# Designing an antibody against L-dopachrome isomerase, one edit at a time

The target is L-dopachrome isomerase from the bacterium Desulfatibacillum, and the binder is an antibody Fv, a VH and a VL domain. Structures and binding effects here are all estimates from a structure prediction model, not laboratory measurements.

The target sequence, which may be one domain of the protein: MPLIKIETNQAISEPARQGVMEKASAFVANLFGKTEQYVMVTLEPGKDMMFGATTGPTAQVTIKKIGLDAEKCSEYAKAVCDFLQQELDVPPDRVFAAFEDVNPKQLGWNGKTFG

The starting Fv: VH: QVQLQQSGAELSKPGASVKMSCKASGYDLEFRKIHWIKQRPGQGLEWIGYIYAYRGEIEYNQNFKDKATLTADKSSSTAYMELSSLTSEDSAVYYCARGLQSLAYWGQGTTLTVSS VL: DIQLTQSPSSLAVSAGDNVTMSCKSSQSLLSKGSVFINLAWYQQKPGQSPKLLIYWASTRYSGVPDRFTGSGSGTDFTLTISRVQVEDLAIYYCHQTKQPYTFGGGTKLEIK

Predicted starting complex, target first:
Amino acid sequence: MPLIKIETNQAISEPARQGVMEKASAFVANLFGKTEQYVMVTLEPGKDMMFGATTGPTAQVTIKKIGLDAEKCSEYAKAVCDFLQQELDVPPDRVFAAFEDVNPKQLGWNGKTFG
Amino acid sequence: QVQLQQSGAELSKPGASVKMSCKASGYDLEFRKIHWIKQRPGQGLEWIGYIYAYRGEIEYNQNFKDKATLTADKSSSTAYMELSSLTSEDSAVYYCARGLQSLAYWGQGTTLTVSS
Amino acid sequence: DIQLTQSPSSLAVSAGDNVTMSCKSSQSLLSKGSVFINLAWYQQKPGQSPKLLIYWASTRYSGVPDRFTGSGSGTDFTLTISRVQVEDLAIYYCHQTKQPYTFGGGTKLEIK
Repeated sequence: MPLIKIETNQAISEPARQGVMEKASAFVANLFGKTEQYVMVTLEPGKDMMFGATTGPTAQVTIKKIGLDAEKCSEYAKAVCDFLQQELDVPPDRVFAAFEDVNPKQLGWNGKTFG
Repeated sequence: QVQLQQSGAELSKPGASVKMSCKASGYDLEFRKIHWIKQRPGQGLEWIGYIYAYRGEIEYNQNFKDKATLTADKSSSTAYMELSSLTSEDSAVYYCARGLQSLAYWGQGTTLTVSS
Repeated sequence: DIQLTQSPSSLAVSAGDNVTMSCKSSQSLLSKGSVFINLAWYQQKPGQSPKLLIYWASTRYSGVPDRFTGSGSGTDFTLTISRVQVEDLAIYYCHQTKQPYTFGGGTKLEIK
């Protein structure tokens, strides 16, 4: 059920992109105590991006999840930053992580909703 | 080829100072922590400190606080380490390394020999 | 300060053997608010710079053969090398990144 979208100006070579997506899927599954069965990863490297009036390394991460606990988002943001530092070489002070709690009646899969 | 290129070997006298460099290529050094690591002959790795130029952050191992000075030049993408009041205990290979957590990229090392 | 103790200090094995080496931390390396363990392993061959092998205790860095396996949690960590090859002659260091960075003392691997 978790959807993670990673947008970054960092380049990732074509052969390396699948490995990054696999690690992101496992990361998100572990973060929420879920299997990877319904994890979706979207990876958009090489974007034209600016943060703080500079084009240095930056990323925007959006996580959508049914039953997202807003009280834990500080912990989730820390984990997202740790992942991005290690795997994409993006410093945490140049990351926005946005978390969206999704109503199960408004998330479709296989022609049906989860709600 | 090498993403961190360090300056050449140094031969120095006790009491002098030496400044060595670590040049990043293909990256803006400003947005990465540049770490410095000491390794004496036949001995292990000892962390000296890091510099993170984007935020002006410098952190030292307490054992090197009065020995090492870390600087960076953003325009040339070069980090520097100056060692002062040299003694024979400062004879070592000094590495620069880049990483925001684990150190994935290492320079080739600069050998410093301090001899009387 | 977090201390890392590696054992053994050295070992010698025949090519094809499996080897295990230990790294023990004086404090837990699990960060609050993170699922990641702040432990890495490095290989340093004679005359070379250290090279990253394993990060987050068990994740192999890109290009590292699968015969290198990291494991452990909390304070006790293990690097296992299966079917050791002559090229694995090196000193292996653990490294913690939770607080002021600390390296273990190293384990020297020799191949008979």

Residues are numbered sequentially along each chain, not by an antibody scheme. In the predicted complex, the Fv sits across two helical stretches of the target, around F27 to L31 and E75 to E87, and the loops beside them, notably G56, P57 and D89 to R94.

VH covers the loops. Its F31 lies on T54, G56, P57 and R94, R32 and R98 form salt bridges with D89, and Y52 and R55 both engage D93. VL covers the helices. Its V35 and F36 rest on a nonpolar patch that includes F27, L31, A79 and F83, while Y55 hydrogen-bonds to K23 and E87. CDR-H3 lies between these two areas, near D82, Q85 and Q86.

Each variant below is compared with the running best, and its edits are carried forward only if the model ranks it higher.

## 1. VH S102->T

S102 is in CDR-H3, where its small polar side chain hydrogen-bonds to the target's Q86. Threonine keeps the hydroxyl and adds a methyl group. Does that small addition matter?

Result: the edit is favored by the calculation, and T102 joins the running best. T102 keeps the hydrogen bond and now also makes side-chain contact with Q86. Nearby, VH R32 gains contact with P57 and a hydrogen bond to the backbone of D89. The likely reason is the extra methyl, which gives more contact at no cost in polarity.

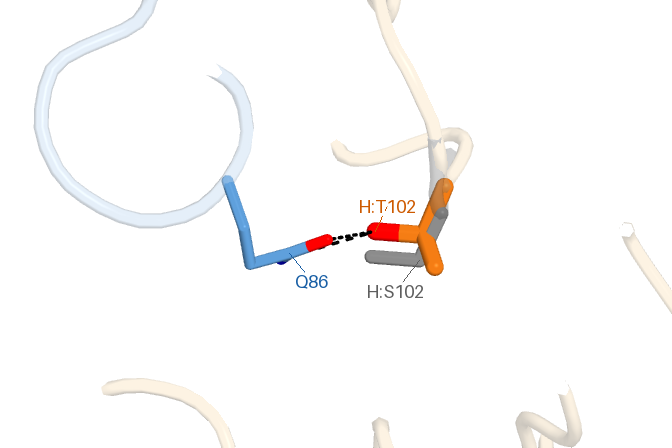
VH S102->T beside the target's Q86, with the old side chain in gray, the new one in orange and the target in blue. Here and below, any dashes link polar atoms that lie close in one sampled model; the text follows the consensus of the predictions, so the two can differ.

## 2. VH Y52->Q

Y52, in CDR-H2, both hydrogen-bonds to D93 and lies against it. Glutamine can still hydrogen-bond but has no ring. Is the polar group enough?

Result: the edit is predicted to be highly damaging, so Y52 stays. The model no longer places the variant with confidence, leaving no reliable new contacts to read. One inference is that the tyrosine's large ring matters here as well as its hydrogen bond.

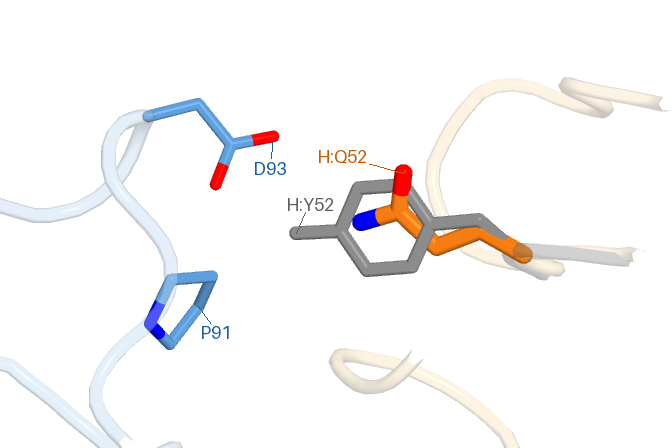
VH Y52->Q laid onto the earlier design's pose, near the target's P91 and D93.

## 3. VH Y52->H

The same position is tried again, with the same contacts to D93 at stake. Histidine brings back an aromatic ring, though a smaller one without the phenol hydroxyl. Can it stand in for tyrosine?

Result: the variant is far less likely to bind, by the model, and the running best is unchanged. Again there is no trustworthy placement. Since glutamine and histidine both fail in the prediction, the site seems to want the full phenol side chain, not just polarity or just a ring.

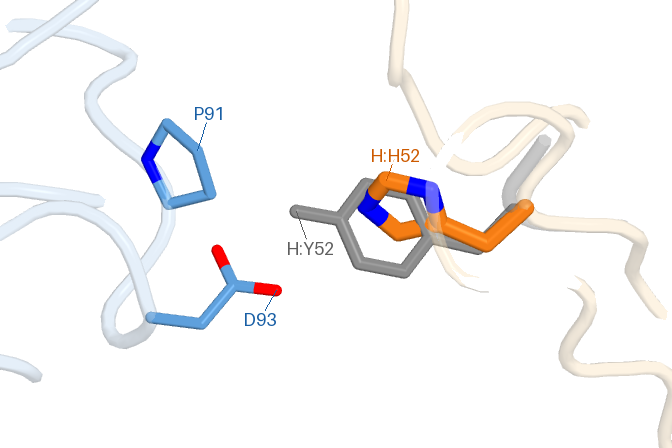
VH Y52->H laid onto the earlier design's pose, near the target's P91 and D93.

## 4. VL V35->S

V35 is in CDR-L1, and in the running best it rests on F27 and L31, two nonpolar target residues. Serine is a little smaller and polar. Will this patch accept a hydroxyl?

Result: the edit is expected to reduce affinity sharply, and V35 is kept. The model finds no dependable arrangement for the variant. A plausible reason is that serine gives up nonpolar contact with F27 and L31 and offers them nothing in return.

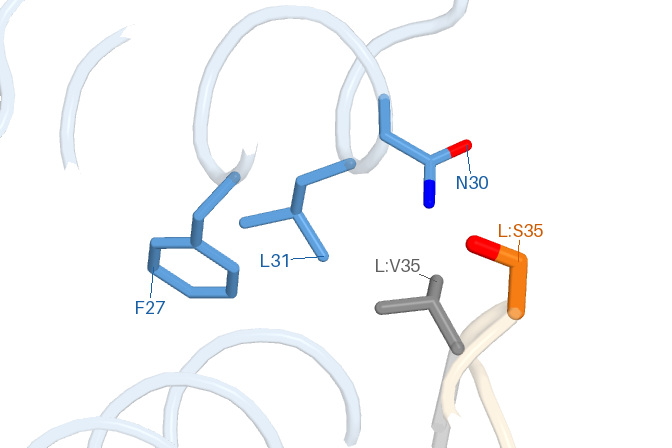
VL V35->S laid onto the earlier design's pose, near the target's F27, N30 and L31.

## 5. VH F31->A

F31, in CDR-H1, covers T54, G56, P57 and R94. Alanine removes the ring and leaves a single methyl. How much does the design depend on that ring?

Result: the model strongly disfavors the loss, and F31 remains. Confidence in the complex collapses, so no replacement contacts can be described. The inference is that alanine is too small to cover this stretch of loop.

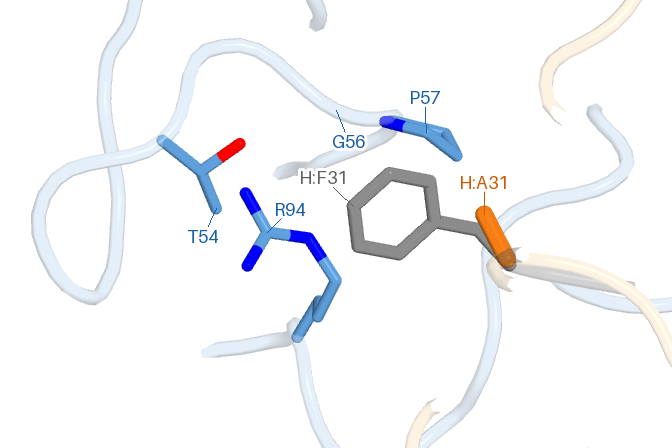
VH F31->A laid onto the earlier design's pose, near the target's T54, G56, P57 and R94.

## 6. VL G33->P

G33, in CDR-L1, only grazes E75, K78 and A79. Proline adds nonpolar bulk but also stiffens the chain. Can the loop gain contact this way?

Result: the edit is predicted to be severely damaging, and the glycine stays. P33 does gain contact with E75 and K78, but the whole pose shifts. On the VH side, F31 loses T54, R32 loses P57 and Y52 loses its hydrogen bond to D93. Proline's rigidity may be what the loop cannot absorb, and the local gain does not make up for the contacts lost elsewhere.

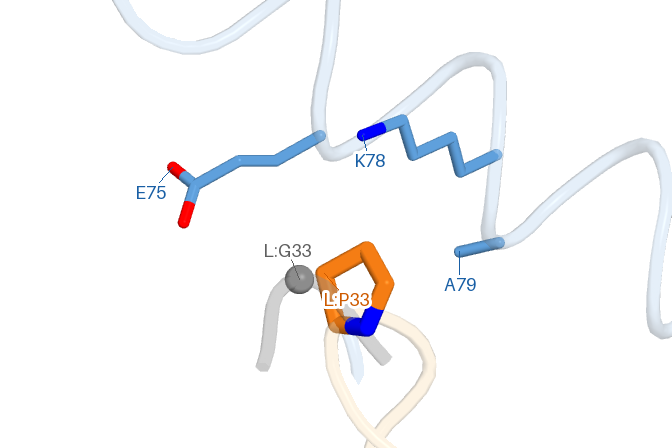
VL G33->P beside the target's E75, K78 and A79.

## 7. VH A104->K

A104 lies near the end of CDR-H3 and has no steady contact with the target. Lysine is long and positively charged, and the acidic D89 is nearby. Can it reach something useful?

Result: the edit is expected to enhance affinity, and K104 enters the running best. Its side chain hydrogen-bonds to the backbone of Q86, lies along Q86 and forms a salt bridge with D89. R32 gains a hydrogen bond to Q10, while Q101 loses its contact with Q85. The likely benefit is a long positive side chain where the target offers negative charge and the old residue offered nothing.

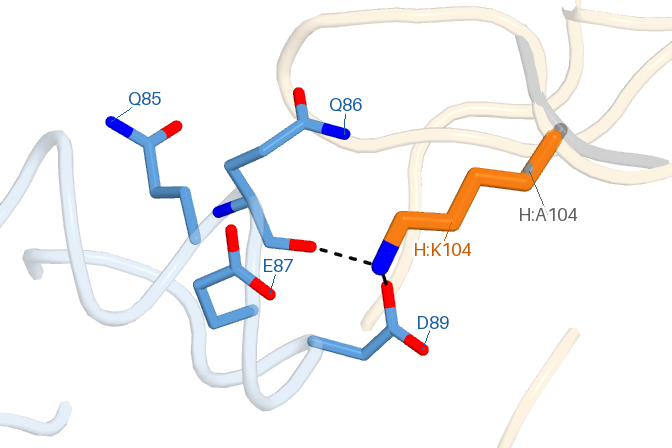
VH A104->K near the target's Q85, Q86, E87 and D89.

## 8. VH Q101->L + VL G33->A + VL N38->Y

Three edits arrive together. In CDR-H3, Q101 has only light contact with D82, Q85 and Q86, and leucine would make it nonpolar. In CDR-L1, G33 grazes E75, K78 and A79, and alanine adds just a methyl. Also in CDR-L1, N38 has no steady target contact, and tyrosine adds a large ring with a hydroxyl. Do these fill the space between the chains and the helix?

Result: the combination is predicted to be advantageous, and all three edits are carried forward. L101 settles on D82 and Q85, A33 touches E75, and Y38 hydrogen-bonds to K78 and D82 while lying against D82. VL W56 also reaches D82, although VL S34 loses its hydrogen bond there and R32 loses the one to Q10. Fuller contact along the helix is a reasonable explanation, but nothing here separates the three contributions.

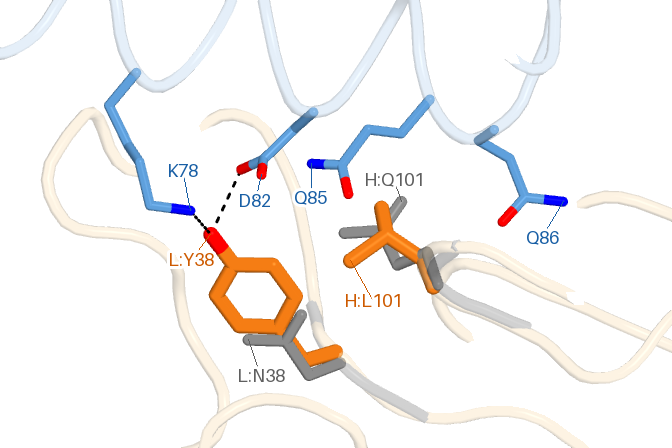
VH Q101->L and VL N38->Y near the target's K78, D82, Q85 and Q86.

## 9. VL T59->E

T59, in CDR-L2, comes only lightly near the target's K23. Glutamate would put a negative charge near that positive one. Does the pairing form?

Result: the edit is predicted to be tolerated, with no real change, so T59 stays in the running best. E59 touches K23 as lightly as threonine did, and no salt bridge appears. Opposite charges probably add little when the contact is this loose.

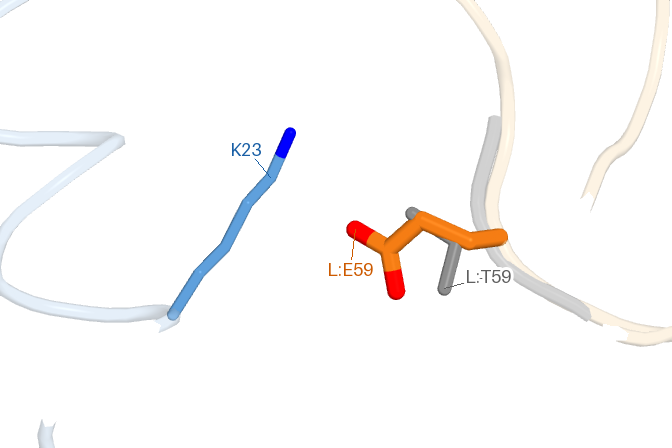
VL T59->E beside the target's K23.

## 10. VH L100->T + VH L101->Y + VL F36->T

This variant changes three nonpolar residues at once. L100, in CDR-H3, covers Q85, D89, V90 and P91. Its neighbor L101 covers D82 and Q85. F36, in CDR-L1, sits on F27, A79, D82 and F83. Two become the smaller, polar threonine, and one becomes tyrosine. Can the center of the interface take more polarity?

Result: the trio is heavily disfavored by the calculation, and none of it is kept. The model has no confident placement for any of the three new residues. Losing nonpolar bulk at L100 and F36 is a likely contributor, but the edits were never tested apart, so the blame cannot be assigned.

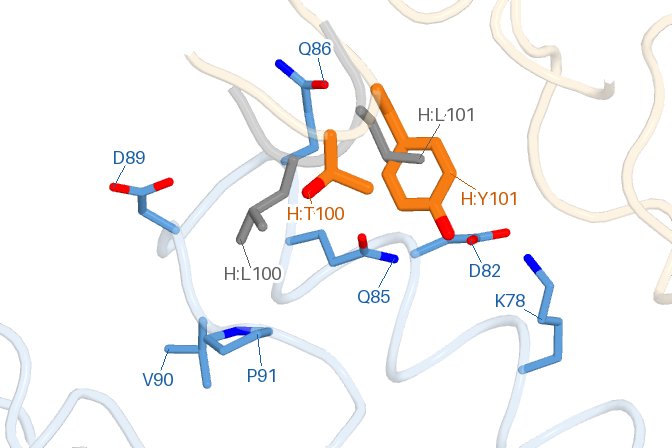
VH L100->T and VH L101->Y laid onto the earlier design's pose, near the target's K78, D82, Q85, Q86, D89, V90 and P91.

## 11. VH F31->Y

Back at F31, which in the running best lies on G56, P57 and R94. Tyrosine keeps the ring and adds a hydroxyl. Is there a use for it?

Result: by the model, this variant is about as likely to bind as the running best, which keeps F31. Y31 holds the same three contacts and adds a hydrogen bond to T54. The contacts do not explain why that extra bond brings no predicted gain, but they do fit the idea that the ring is the part that counts.

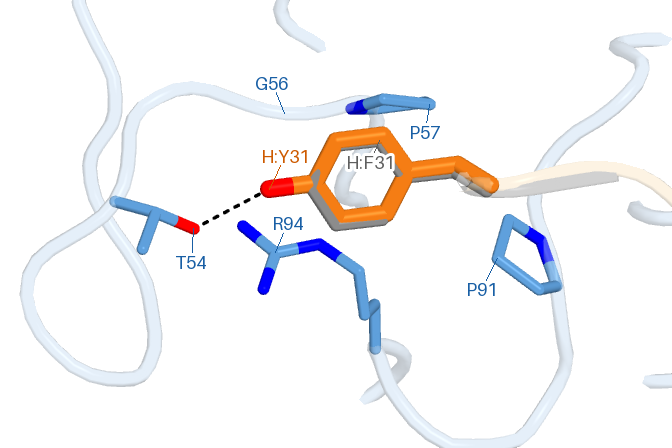
VH F31->Y near the target's T54, G56, P57, P91 and R94.

## 12. VH R98->N

R98, in CDR-H3, forms a salt bridge with D89. Asparagine is shorter and uncharged. Is this positive charge essential?

Result: the change is predicted to be neutral, and R98 stays. N98 has no steady contact with the target, and R32 loses P57, but K104 now forms a salt bridge with D89. That suggests the binder has positive charge to spare around D89, so one arginine can go without a clear penalty.

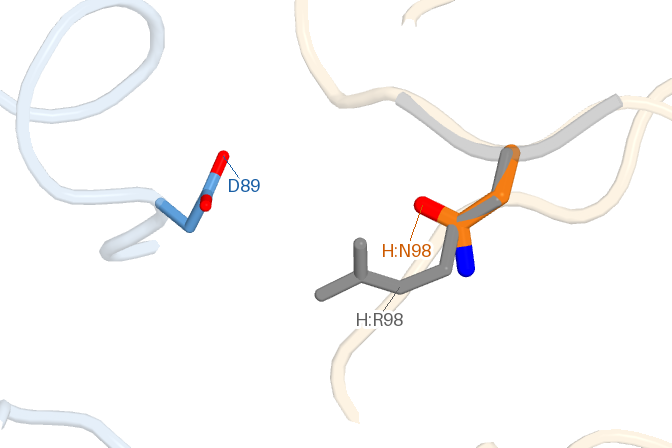
VH R98->N near the target's D89.

## 13. VH F31->V

A third replacement for F31, again set against its contacts with G56, P57 and R94. Valine is nonpolar like phenylalanine, but smaller and without a ring. Is being nonpolar enough?

Result: the edit is expected to reduce affinity, though less drastically than alanine did, and F31 stays. V31 touches only P57. R32 loses its contacts with P57 and D89, including the salt bridge, while K104 picks up a salt bridge with D89. Across the three replacements, tyrosine holds level and the two smaller side chains fall behind, which points to a need for aromatic size.

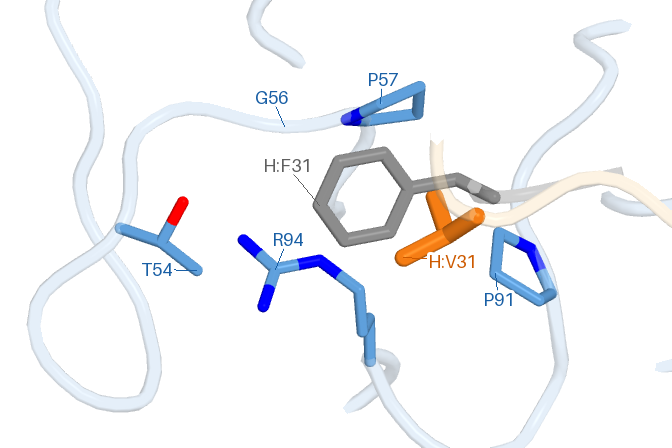
VH F31->V near the target's T54, G56, P57, P91 and R94.

## 14. VL Y55->K

Y55 is a framework residue just before CDR-L2. It hydrogen-bonds to K23 and E87 and lies against Q86 and E87. Lysine could pair with E87, but it would also sit near K23. Which effect prevails?

Result: the variant is far less likely to bind, by the model, and Y55 is retained. K55 does form a salt bridge with E87 and still touches Q86, but it places its positive charge close to that of K23. Repulsion there, together with the loss of the ring, is a likely reason.

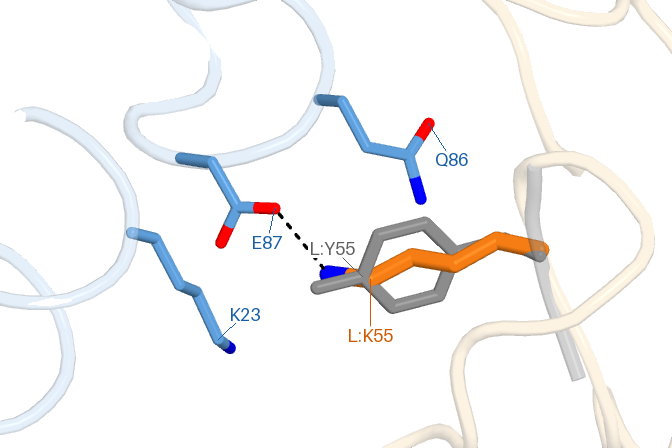
VL Y55->K near the target's K23, Q86 and E87.

## 15. VL Y55->W

The same tyrosine, with the same contacts to K23, Q86 and E87, is now exchanged for tryptophan, which is larger and aromatic but lacks the phenol hydroxyl. Does a bigger ring compensate?

Result: the edit is disfavored by the calculation, less severely than lysine was, and the running best stands. W55 touches only Q86, and both hydrogen bonds are gone. Aromatic bulk alone does not appear to replace tyrosine's polar contacts with K23 and E87.

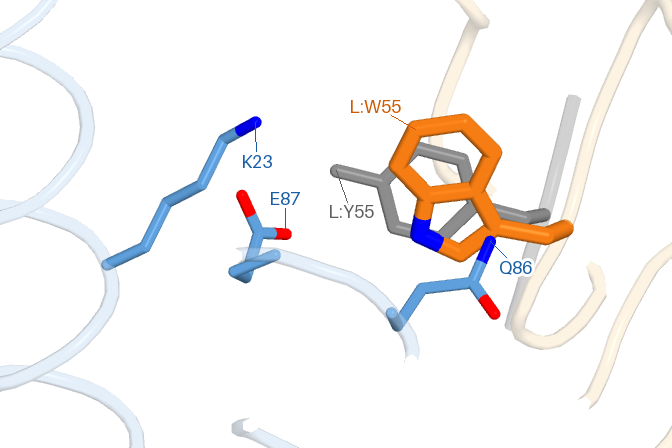
VL Y55->W near the target's K23, Q86 and E87.

## The final design

The overall best is the variant from trial 8. It carries VH S102->T, Q101->L and A104->K, plus VL G33->A and N38->Y, and is predicted to bind far better than the start.

The final Fv: VH: QVQLQQSGAELSKPGASVKMSCKASGYDLEFRKIHWIKQRPGQGLEWIGYIYAYRGEIEYNQNFKDKATLTADKSSSTAYMELSSLTSEDSAVYYCARGLLTLKYWGQGTTLTVSS VL: DIQLTQSPSSLAVSAGDNVTMSCKSSQSLLSKASVFIYLAWYQQKPGQSPKLLIYWASTRYSGVPDRFTGSGSGTDFTLTISRVQVEDLAIYYCHQTKQPYTFGGGTKLEIK

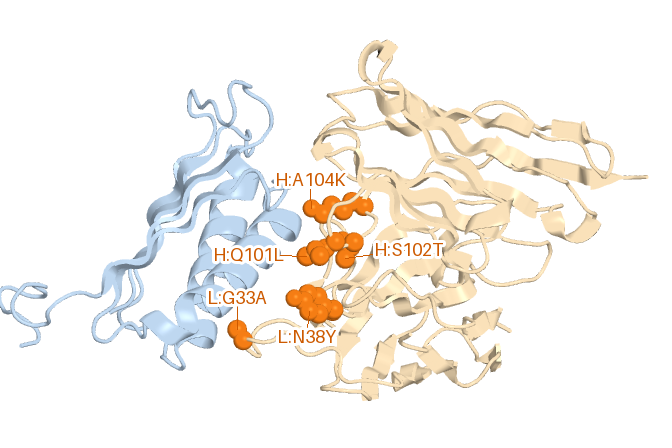
The whole final complex, with the target in pale blue, the binder in pale orange and the side chains that differ from the start as orange spheres.

## What this target wants from a binder

The predictions favor an aromatic residue at VH 31 over the loop at G56, P57 and R94. Phenylalanine and tyrosine serve about equally, while valine and especially alanine are too small. They favor tyrosine at VH 52, facing D93, and at VL 55, between K23 and E87. No substitute tried at either position held up, and a positive charge at VL 55 did worst there.

Around D89 the target favors positive charge, and K104 is a predicted improvement that also engages Q86. The charge can be shared, since losing R98 alone made little difference. At VH 102, threonine is preferred to serine against Q86.

Against the helices, VL 35 should stay nonpolar to suit F27 and L31. Leucine at VH 100 and phenylalanine at VL 36 probably deserve the same care, though they were only changed together with L101. Leucine at VH 101, alanine at VL 33 and tyrosine at VL 38 are favored as a set, with their separate shares unknown. Proline at VL 33 is best avoided, because its own new contacts came with a shifted pose. A charge at the loosely placed VL 59 is predicted to gain nothing.